A methionine sits on a helix at the middle of this binding site, with acidic residues toward one end of the helix and an arginine just past the other. The target is a bacterial MmcQ/YjbR family DNA-binding protein, and the binder is an antibody Fv. Structures and binding effects alike are predictions from modelled interfaces, not measurements.

Target sequence: MADEETVRRAALALPEVTEEAHWERPSFRVGGKIFAVLRPAERRAVLKLPHDHQEMLFAARPEAFAPARWGRLVWTFVTLPQVDDEQMAALVAEAWREVAPKRLVRQRPG

Starting design: VH: QVQLVQSGAEVKKPGSSVKVSCKASGGTFSNYVINWVRQAPGQGLEWMGGIFPRYDRPNYAQKFQGRVTITADKSTSTAYMELSSLRSEDTAVYYCARIYVKGRYPKFGMDVWGQGTTVTVSS VL: QSVLTQPPSASGTPGQRVTISCSGSSSNSHDIFFNWYQQLPGTAPKLLIYDNNKRASGVPDRFSGSKSGTSASLAISGLQSEDEADYYCAALNLIIISWVFGGGIKLTVL

Structure prediction before any mutation:
Amino acid sequence: MADEETVRRAALALPEVTEEAHWERPSFRVGGKIFAVLRPAERRAVLKLPHDHQEMLFAARPEAFAPARWGRLVWTFVTLPQVDDEQMAALVAEAWREVAPKRLVRQRPG
Amino acid sequence: QVQLVQSGAEVKKPGSSVKVSCKASGGTFSNYVINWVRQAPGQGLEWMGGIFPRYDRPNYAQKFQGRVTITADKSTSTAYMELSSLRSEDTAVYYCARIYVKGRYPKFGMDVWGQGTTVTVSS
Amino acid sequence: QSVLTQPPSASGTPGQRVTISCSGSSSNSHDIFFNWYQQLPGTAPKLLIYDNNKRASGVPDRFSGSKSGTSASLAISGLQSEDEADYYCAALNLIIISWVFGGGIKLTVL
């Protein structure tokens, strides 16, 4: 069962990730771009996932994965207790790959 | 009825590439995840990768990463699989198969298969 | 990660119930969706069971699927001579959008 510390550990283990506040919420960035935000009071995280991946997640497990609107973009709410630590780490890494500079992605192919 | 029709058999030399087509008829191609599965003679099924044409994003099995390229052309409802640097162990029947993904509770199963394309790699 | 192990063969007599097994080695059971496929000689595979336990259209109700943790079972009741075929389990890991097939099992009807 994942929690906010699961997300923090997974994010900070990835190359060149920084943790910064974003409107009083912990956020994780690489190359100046946010790929994950924690919502501790809701026991949720918000991840930037590929569109095809999030569509499958929303359809298959709506109790764990729901659309999060971010301007005109749709990101993924993850209900942390509904996923395990290994799953959460894999999703965080996938989100990191979505925004990371290509040089870093090549060093860590998915 | 949805059908997947594949291109014809191919005979290839080691080191070359093969590109197999998979044309969908019926239904809405943009809702199909097109998967590629191969079967060597006397062997089991092996997933190679797939593509969701709506997002034009392929996913590959790690074994084939770097050798396989999967694409889709929505205007012709056709998916393609190209396998490069062919070797004799790539001799197999290559299938395309669809998963329909739309709406609530999608069916995560390959419910329509192409007829298969035999690729023979010989010197 | 994923390896699906199936026994190489199984047999039964007409009218009997046969259970075919499929064993996974992964611990990520919540986002693993099992399929079962039937393959007759010289033909493409045919979907029998999707999403662990749901029958595909046109599949008789004597075929049933189940999941237990990282393992799956296909039960065939009222065994018939035309059920003699190769049977494959397959698993979708939704977190990484990856499929794996078992090695297949040859079912002989005696």

Antibody residues carry H: (heavy) or L: (light) and are numbered sequentially along each chain. Target residues, such as that methionine, Met56, have no prefix. Each mutant is made from and compared with the working design, the best so far.

## Mutant 1

In CDR-H2, H:Arg54 forms a salt bridge with Glu55. What happens with H:R54K, which keeps the charge?

Result: Predicted binding is about the same, and arginine stays. The lysine only grazes Glu55, suggesting that this salt bridge adds little.

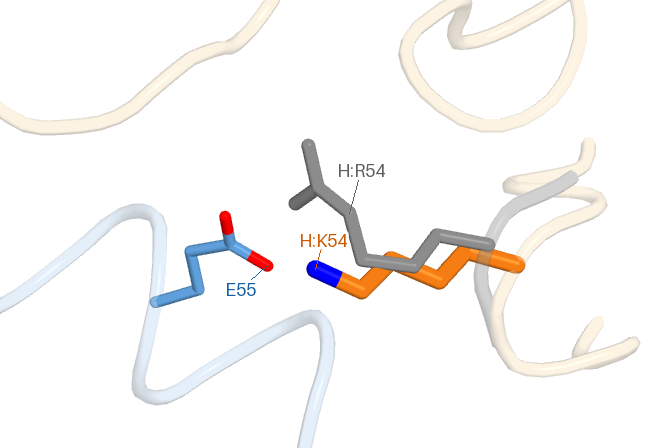
H:R54K beside Glu55, with the old side chain gray, the new one orange and the target residue blue. Dashes in these pictures mark polar contacts in a single prediction; the text goes by what most predictions agree on, which may be fewer bonds.

## Mutant 2

H:Arg57, also in CDR-H2, rests against Pro50 and Asp52 and forms salt bridges with Asp52 and Glu94. How does H:R57Y fare?

Result: It is a far poorer predicted binder and is dropped. The model cannot place it reliably, so lost charge pairing is only a possible cause.

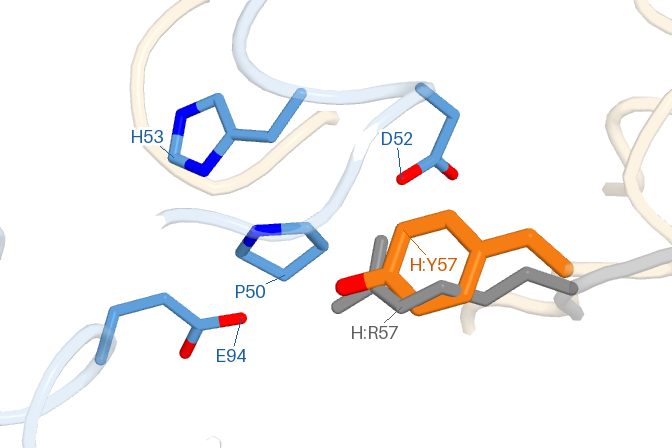
H:R57Y laid onto the earlier design's pose, with Pro50, Asp52, His53 and Glu94.

## Mutant 3

What does H:K107T do to CDR-H3, where H:Lys107 has no consistent contact with the target?

Result: Little changes in silico, and lysine is retained. Threonine finds no steady partner either, while H:Phe52 loses its contact with Met56.

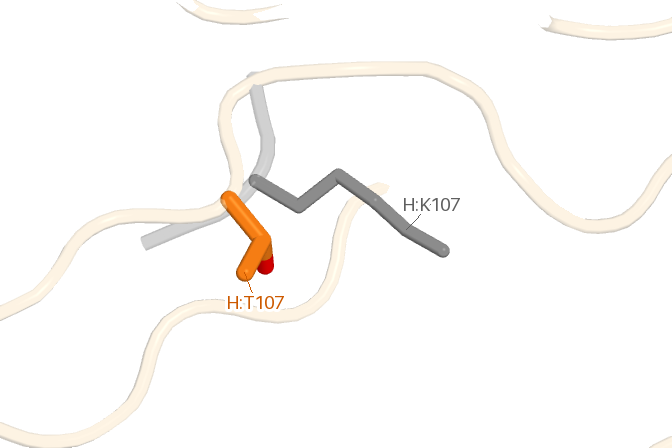
H:K107T, with no target residue near enough to draw.

## Mutant 4

L:His30 in CDR-L1 lies against Arg61, a target loop residue. What follows from L:H30K?

Result: The mutant outperforms the working design in silico and replaces it. Lysine also lies against Arg61, bringing like charges together, so the contacts do not explain the gain.

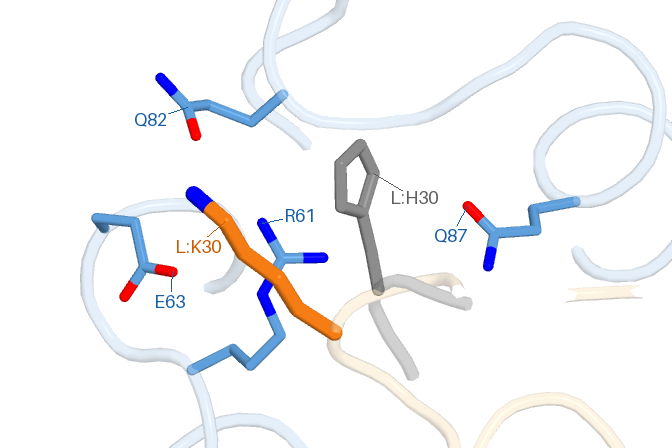
L:H30K with Arg61, Glu63, Gln82 and Gln87.

## Mutant 5

H:Phe108 in CDR-H3 covers Met56 and Ala60. How does a different ring, H:F108H, compare?

Result: By the model, it is much less likely to bind, so phenylalanine stays. Histidine only brushes Met56, and Glu55 loses its contacts with H:Phe52, H:Arg54 and H:Val101. The smaller, polar ring probably suits this hydrophobic patch poorly.

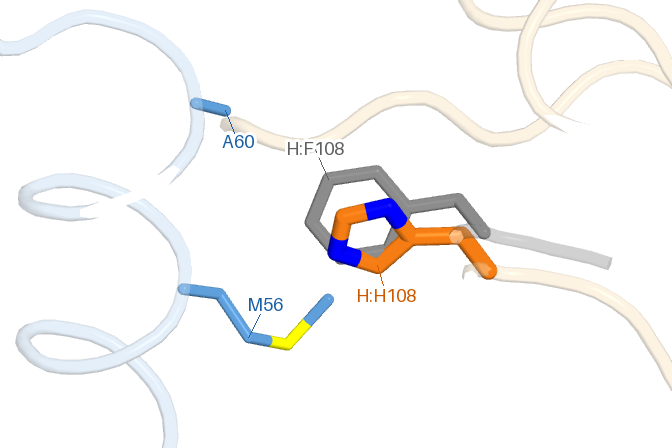
H:F108H with Met56 and Ala60.

## Mutant 6

H:Val101 in CDR-H3 sits against Glu55. What is the effect of H:V101S?

Result: This is a better predicted binder and becomes the working design. Serine hardly reaches Glu55, against which H:Tyr55 now packs in place of H:Phe52, and L:Leu94 gains Ala60 and Arg61. A small polar group may be easier to accommodate beside the acid, letting neighbouring loops settle.

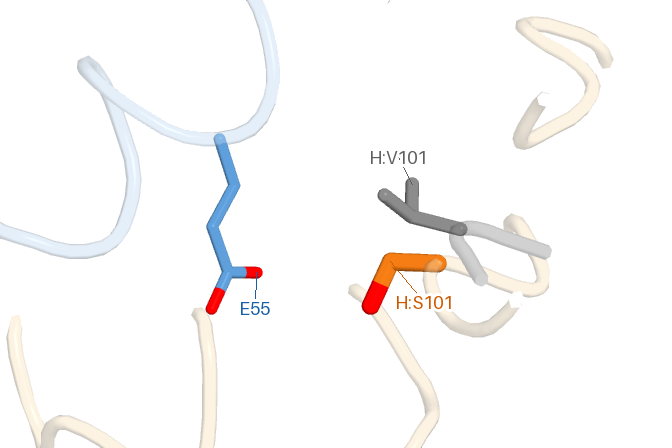
H:V101S beside Glu55.

## Mutant 7

H:Pro106 in CDR-H3 touches Ala59. L:Asp31 in CDR-L1 forms a salt bridge with Arg61, and both packs against and hydrogen-bonds to Gln87. What comes of H:P106W/L:D31S?

Result: The pair outperforms the working design in silico, and both mutations are carried forward. Tryptophan spans Glu55, Met56 and Ala59, while serine hydrogen-bonds to Arg61. H:Arg104 reaches Phe58 and nears the like-charged Arg69, and L:Leu94 leaves Leu57. Broader coverage of the helix may help, but neither mutation can be credited alone.

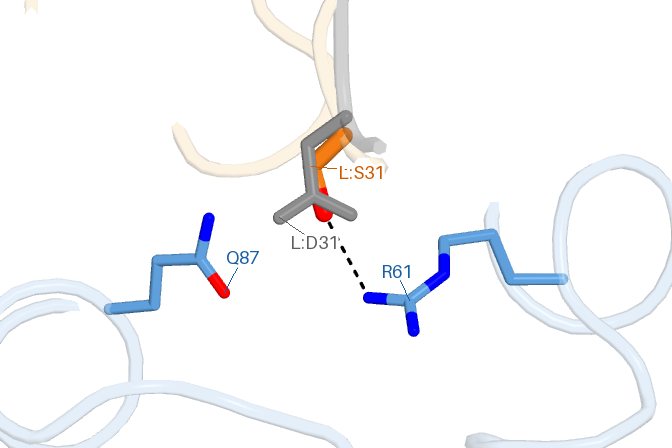
L:D31S with Arg61 and Gln87.

## Mutant 8

H:Phe52 in CDR-H2 now contacts Asp52, and L:Ile97 in CDR-L3 contacts His53 and Met56. Where does H:F52R/L:I97L stand?

Result: It is about as likely to bind, by the model, and neither mutation is kept. Arginine forms a salt bridge with Glu55, and leucine preserves the isoleucine's contacts. H:Trp106 loses Glu55 and H:Arg104 loses Phe58, possibly offsetting the new bridge.

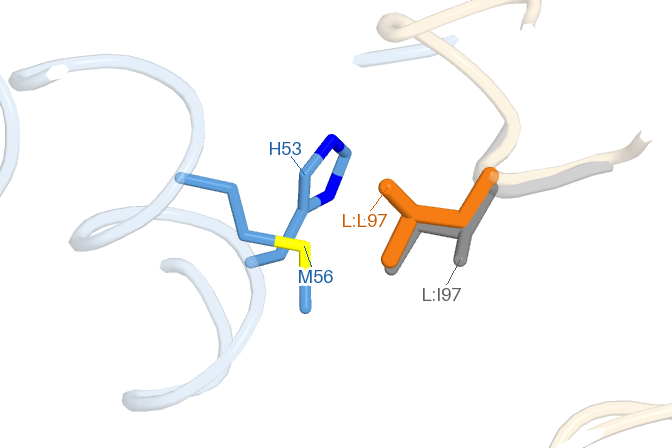
L:I97L with His53 and Met56.

## Mutant 9

H:Tyr55 in CDR-H2 lies along His51, Asp52 and Glu55, hydrogen-bonding to the last. What happens with H:Y55E?

Result: The two designs are roughly level in silico, so tyrosine remains. Glutamate packs against His51 and Asp52 and hydrogen-bonds to their backbone, despite the nearby charge of Asp52. H:Arg57 loses its salt bridges, while H:Arg104 gains one with the target's Glu55. These changes may cancel.

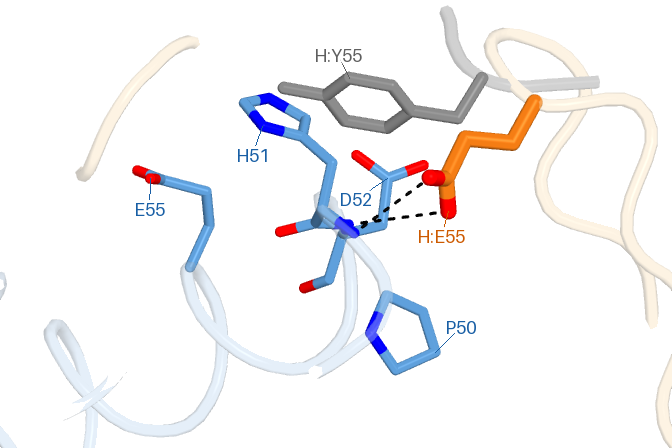
H:Y55E with the target's Pro50, His51, Asp52 and Glu55.

## Mutant 10

L:Ile95 in CDR-L3 nestles against Gln87 and Leu91 and makes a backbone hydrogen bond to His53. How does L:I95R fare?

Result: It underperforms by a wide margin in silico and is discarded. Arginine lies along Glu86, Gln87 and Ala90, with a salt bridge to Glu86, but gives up His53 and Leu91. Contacts also change elsewhere, with L:Ser31 losing its bond to Arg61. The new salt bridge probably cannot repay the lost hydrophobic fit and backbone bond.

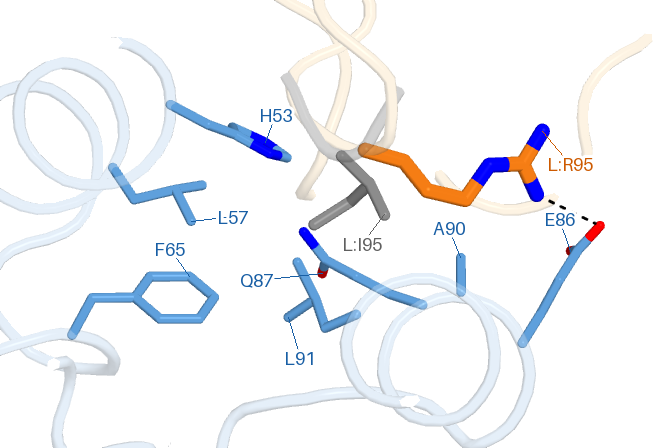
L:I95R with His53, Leu57, Phe65, Glu86, Gln87, Ala90 and Leu91.

## Mutant 11

H:Arg57 still touches Pro50 and pairs with Asp52 and Glu94. What does H:R57Y do in the present working design?

Result: This time predicted binding is about unchanged, and the mutation is not adopted. Tyrosine rests on Pro50 and Asp52 and hydrogen-bonds to Glu94, while H:Tyr55 trades Glu55 for a backbone bond to Asp52. The mutations kept since mutant 2 may have made the interface less dependent on this arginine.

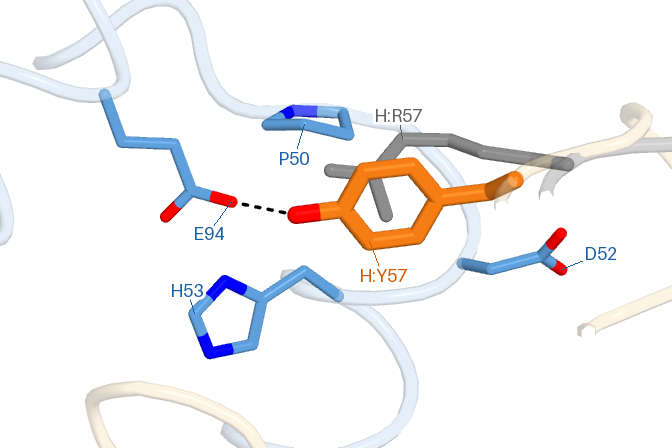
H:R57Y with Pro50, Asp52, His53 and Glu94.

## Mutant 12

L:Leu92 in CDR-L3 makes only glancing contact with Met56. What is the effect of L:L92F?

Result: The model rates this mutant more likely to bind, making it the working design. Phenylalanine also just skims Met56, but L:Leu94 regains Leu57, L:Asn28 hydrogen-bonds to Asp84, and H:Arg104 is no longer close to Arg69. The benefit may be indirect, through the positioning of the loops.

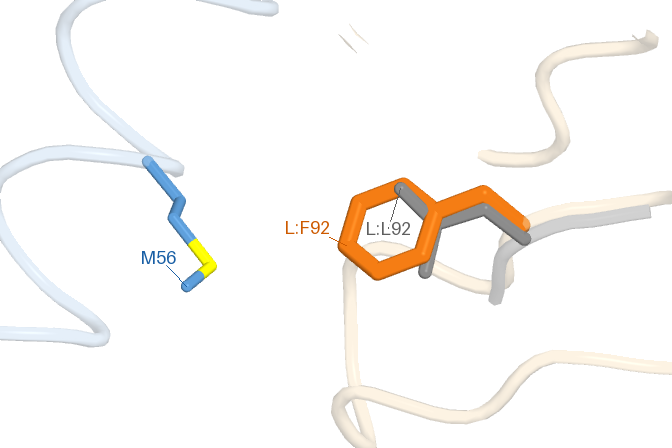
L:L92F beside Met56.

## Mutant 13

L:Ile32 in CDR-L1 has no lasting contact with the target. What does trimming it with L:I32V do?

Result: The mutant is a comparable predicted binder, and isoleucine stays. Valine likewise has no regular partner on the target.

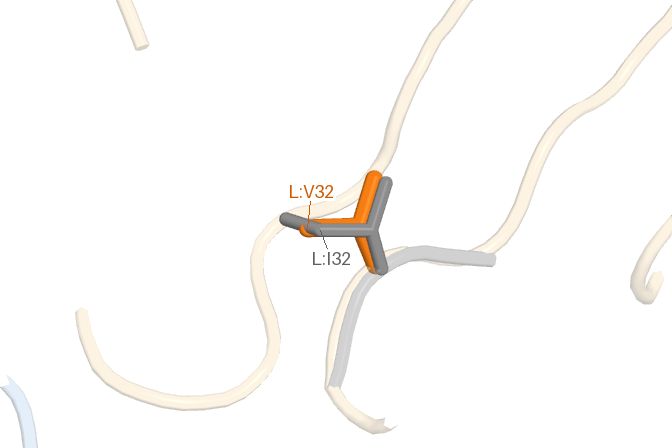
L:I32V, with no target residue within drawing distance.

## Mutant 14

L:Ser27 in CDR-L1 lightly touches Asp84 and Glu86. How does L:S27V compare?

Result: It performs much the same in silico and is set aside. Valine grazes Asp84. L:Asn28 loses its hydrogen bonds to Asp84 and Gln87, while L:Ser29 gains one to Gln87, perhaps compensating.

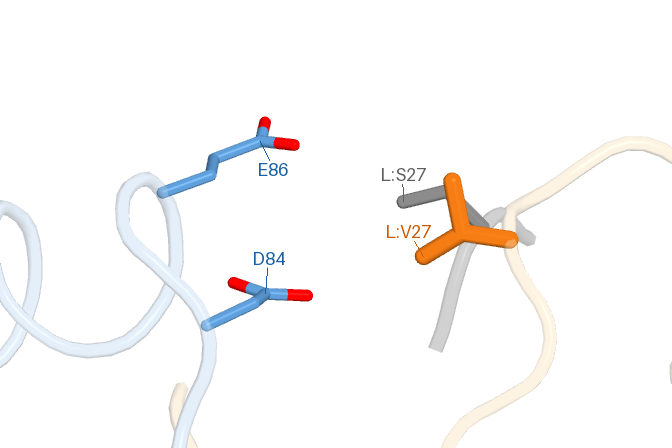
L:S27V with Asp84 and Glu86.

## Mutant 15

L:Ser31 hydrogen-bonds to Arg61, and L:Ile97 leans on His53 and Met56. What follows from L:S31L/L:I97H?

Result: A far poorer predicted binder emerges, and both mutations are dropped. The pose shifts, leucine makes no steady contact, and histidine keeps His53 but not Met56. L:Phe92 now packs against Met56, but H:Arg54 and H:Trp106 lose Glu55, and L:Asn28 loses its bond to Asp84. The missing serine hydroxyl, the more polar side chain beside Met56, or both could be responsible.

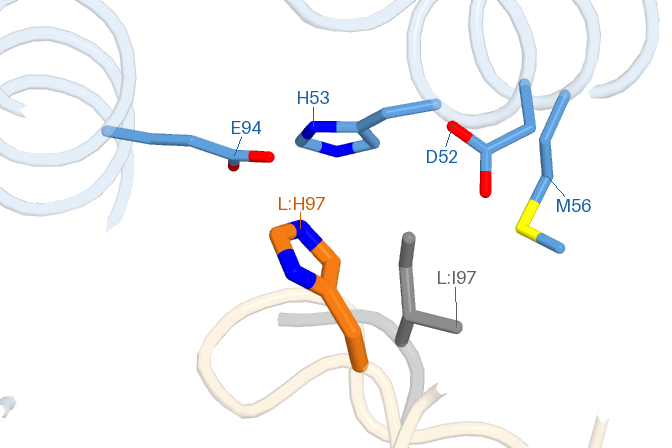
L:I97H with Asp52, His53, Met56 and Glu94.

## Mutant 16

L:Ser27 sits just within reach of Asp84 and Glu86. What about a large ring there, L:S27Y?

Result: By the model, binding is about equally likely, and serine is retained. Tyrosine does not settle on the target, and L:Asn28 loses Asp84, suggesting that this peripheral contact is dispensable.

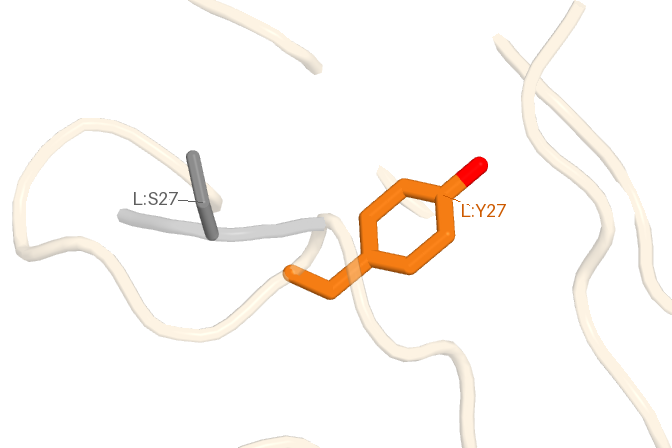
L:S27Y with the old binder laid onto the new pose and no target residue close enough to draw.

## The final design

The best design overall is mutant 12, which carries H:V101S/H:P106W/L:H30K/L:D31S/L:L92F. It is a far better predicted binder than the starting design, and its interface is modelled with confidence.

Final sequence: VH: QVQLVQSGAEVKKPGSSVKVSCKASGGTFSNYVINWVRQAPGQGLEWMGGIFPRYDRPNYAQKFQGRVTITADKSTSTAYMELSSLRSEDTAVYYCARIYSKGRYWKFGMDVWGQGTTVTVSS VL: QSVLTQPPSASGTPGQRVTISCSGSSSNSKSIFFNWYQQLPGTAPKLLIYDNNKRASGVPDRFSGSKSGTSASLAISGLQSEDEADYYCAAFNLIIISWVFGGGIKLTVL

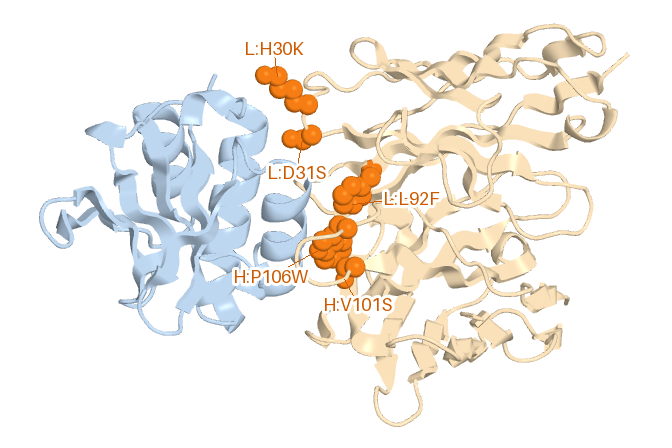
The final complex, with the target pale blue, the binder pale orange and side chains that differ from the start as orange spheres.

## What does this target want from a binder?

The predictions favor hydrophobic cover for the Met56 helix. Phenylalanine at H:108 has the clearest support. Tryptophan at H:106, leucine at L:94 and an aliphatic residue at L:97 complete the cover, though none is tested alone. At L:95 the model favors isoleucine, which reaches Phe65, Gln87 and Leu91 and makes a backbone bond to His53.

Around that core, it prefers serine at H:101, phenylalanine at L:92 and lysine at L:30. Serine at L:31 offers Arg61 a hydrogen bond, but its own contribution is unknown. Arginine at H:57 complements Asp52 and Glu94, and its importance seems to depend on the rest of the design. H:54, H:55, H:107, L:27 and L:32 tolerate the substitutions tried.

The changes to avoid are histidine at H:108, arginine at L:95, and leucine at L:31 combined with histidine at L:97. Each puts a polar or charged group where a hydrophobic side chain meets the target. In these predictions, preserving that packing appears to matter more than adding salt bridges.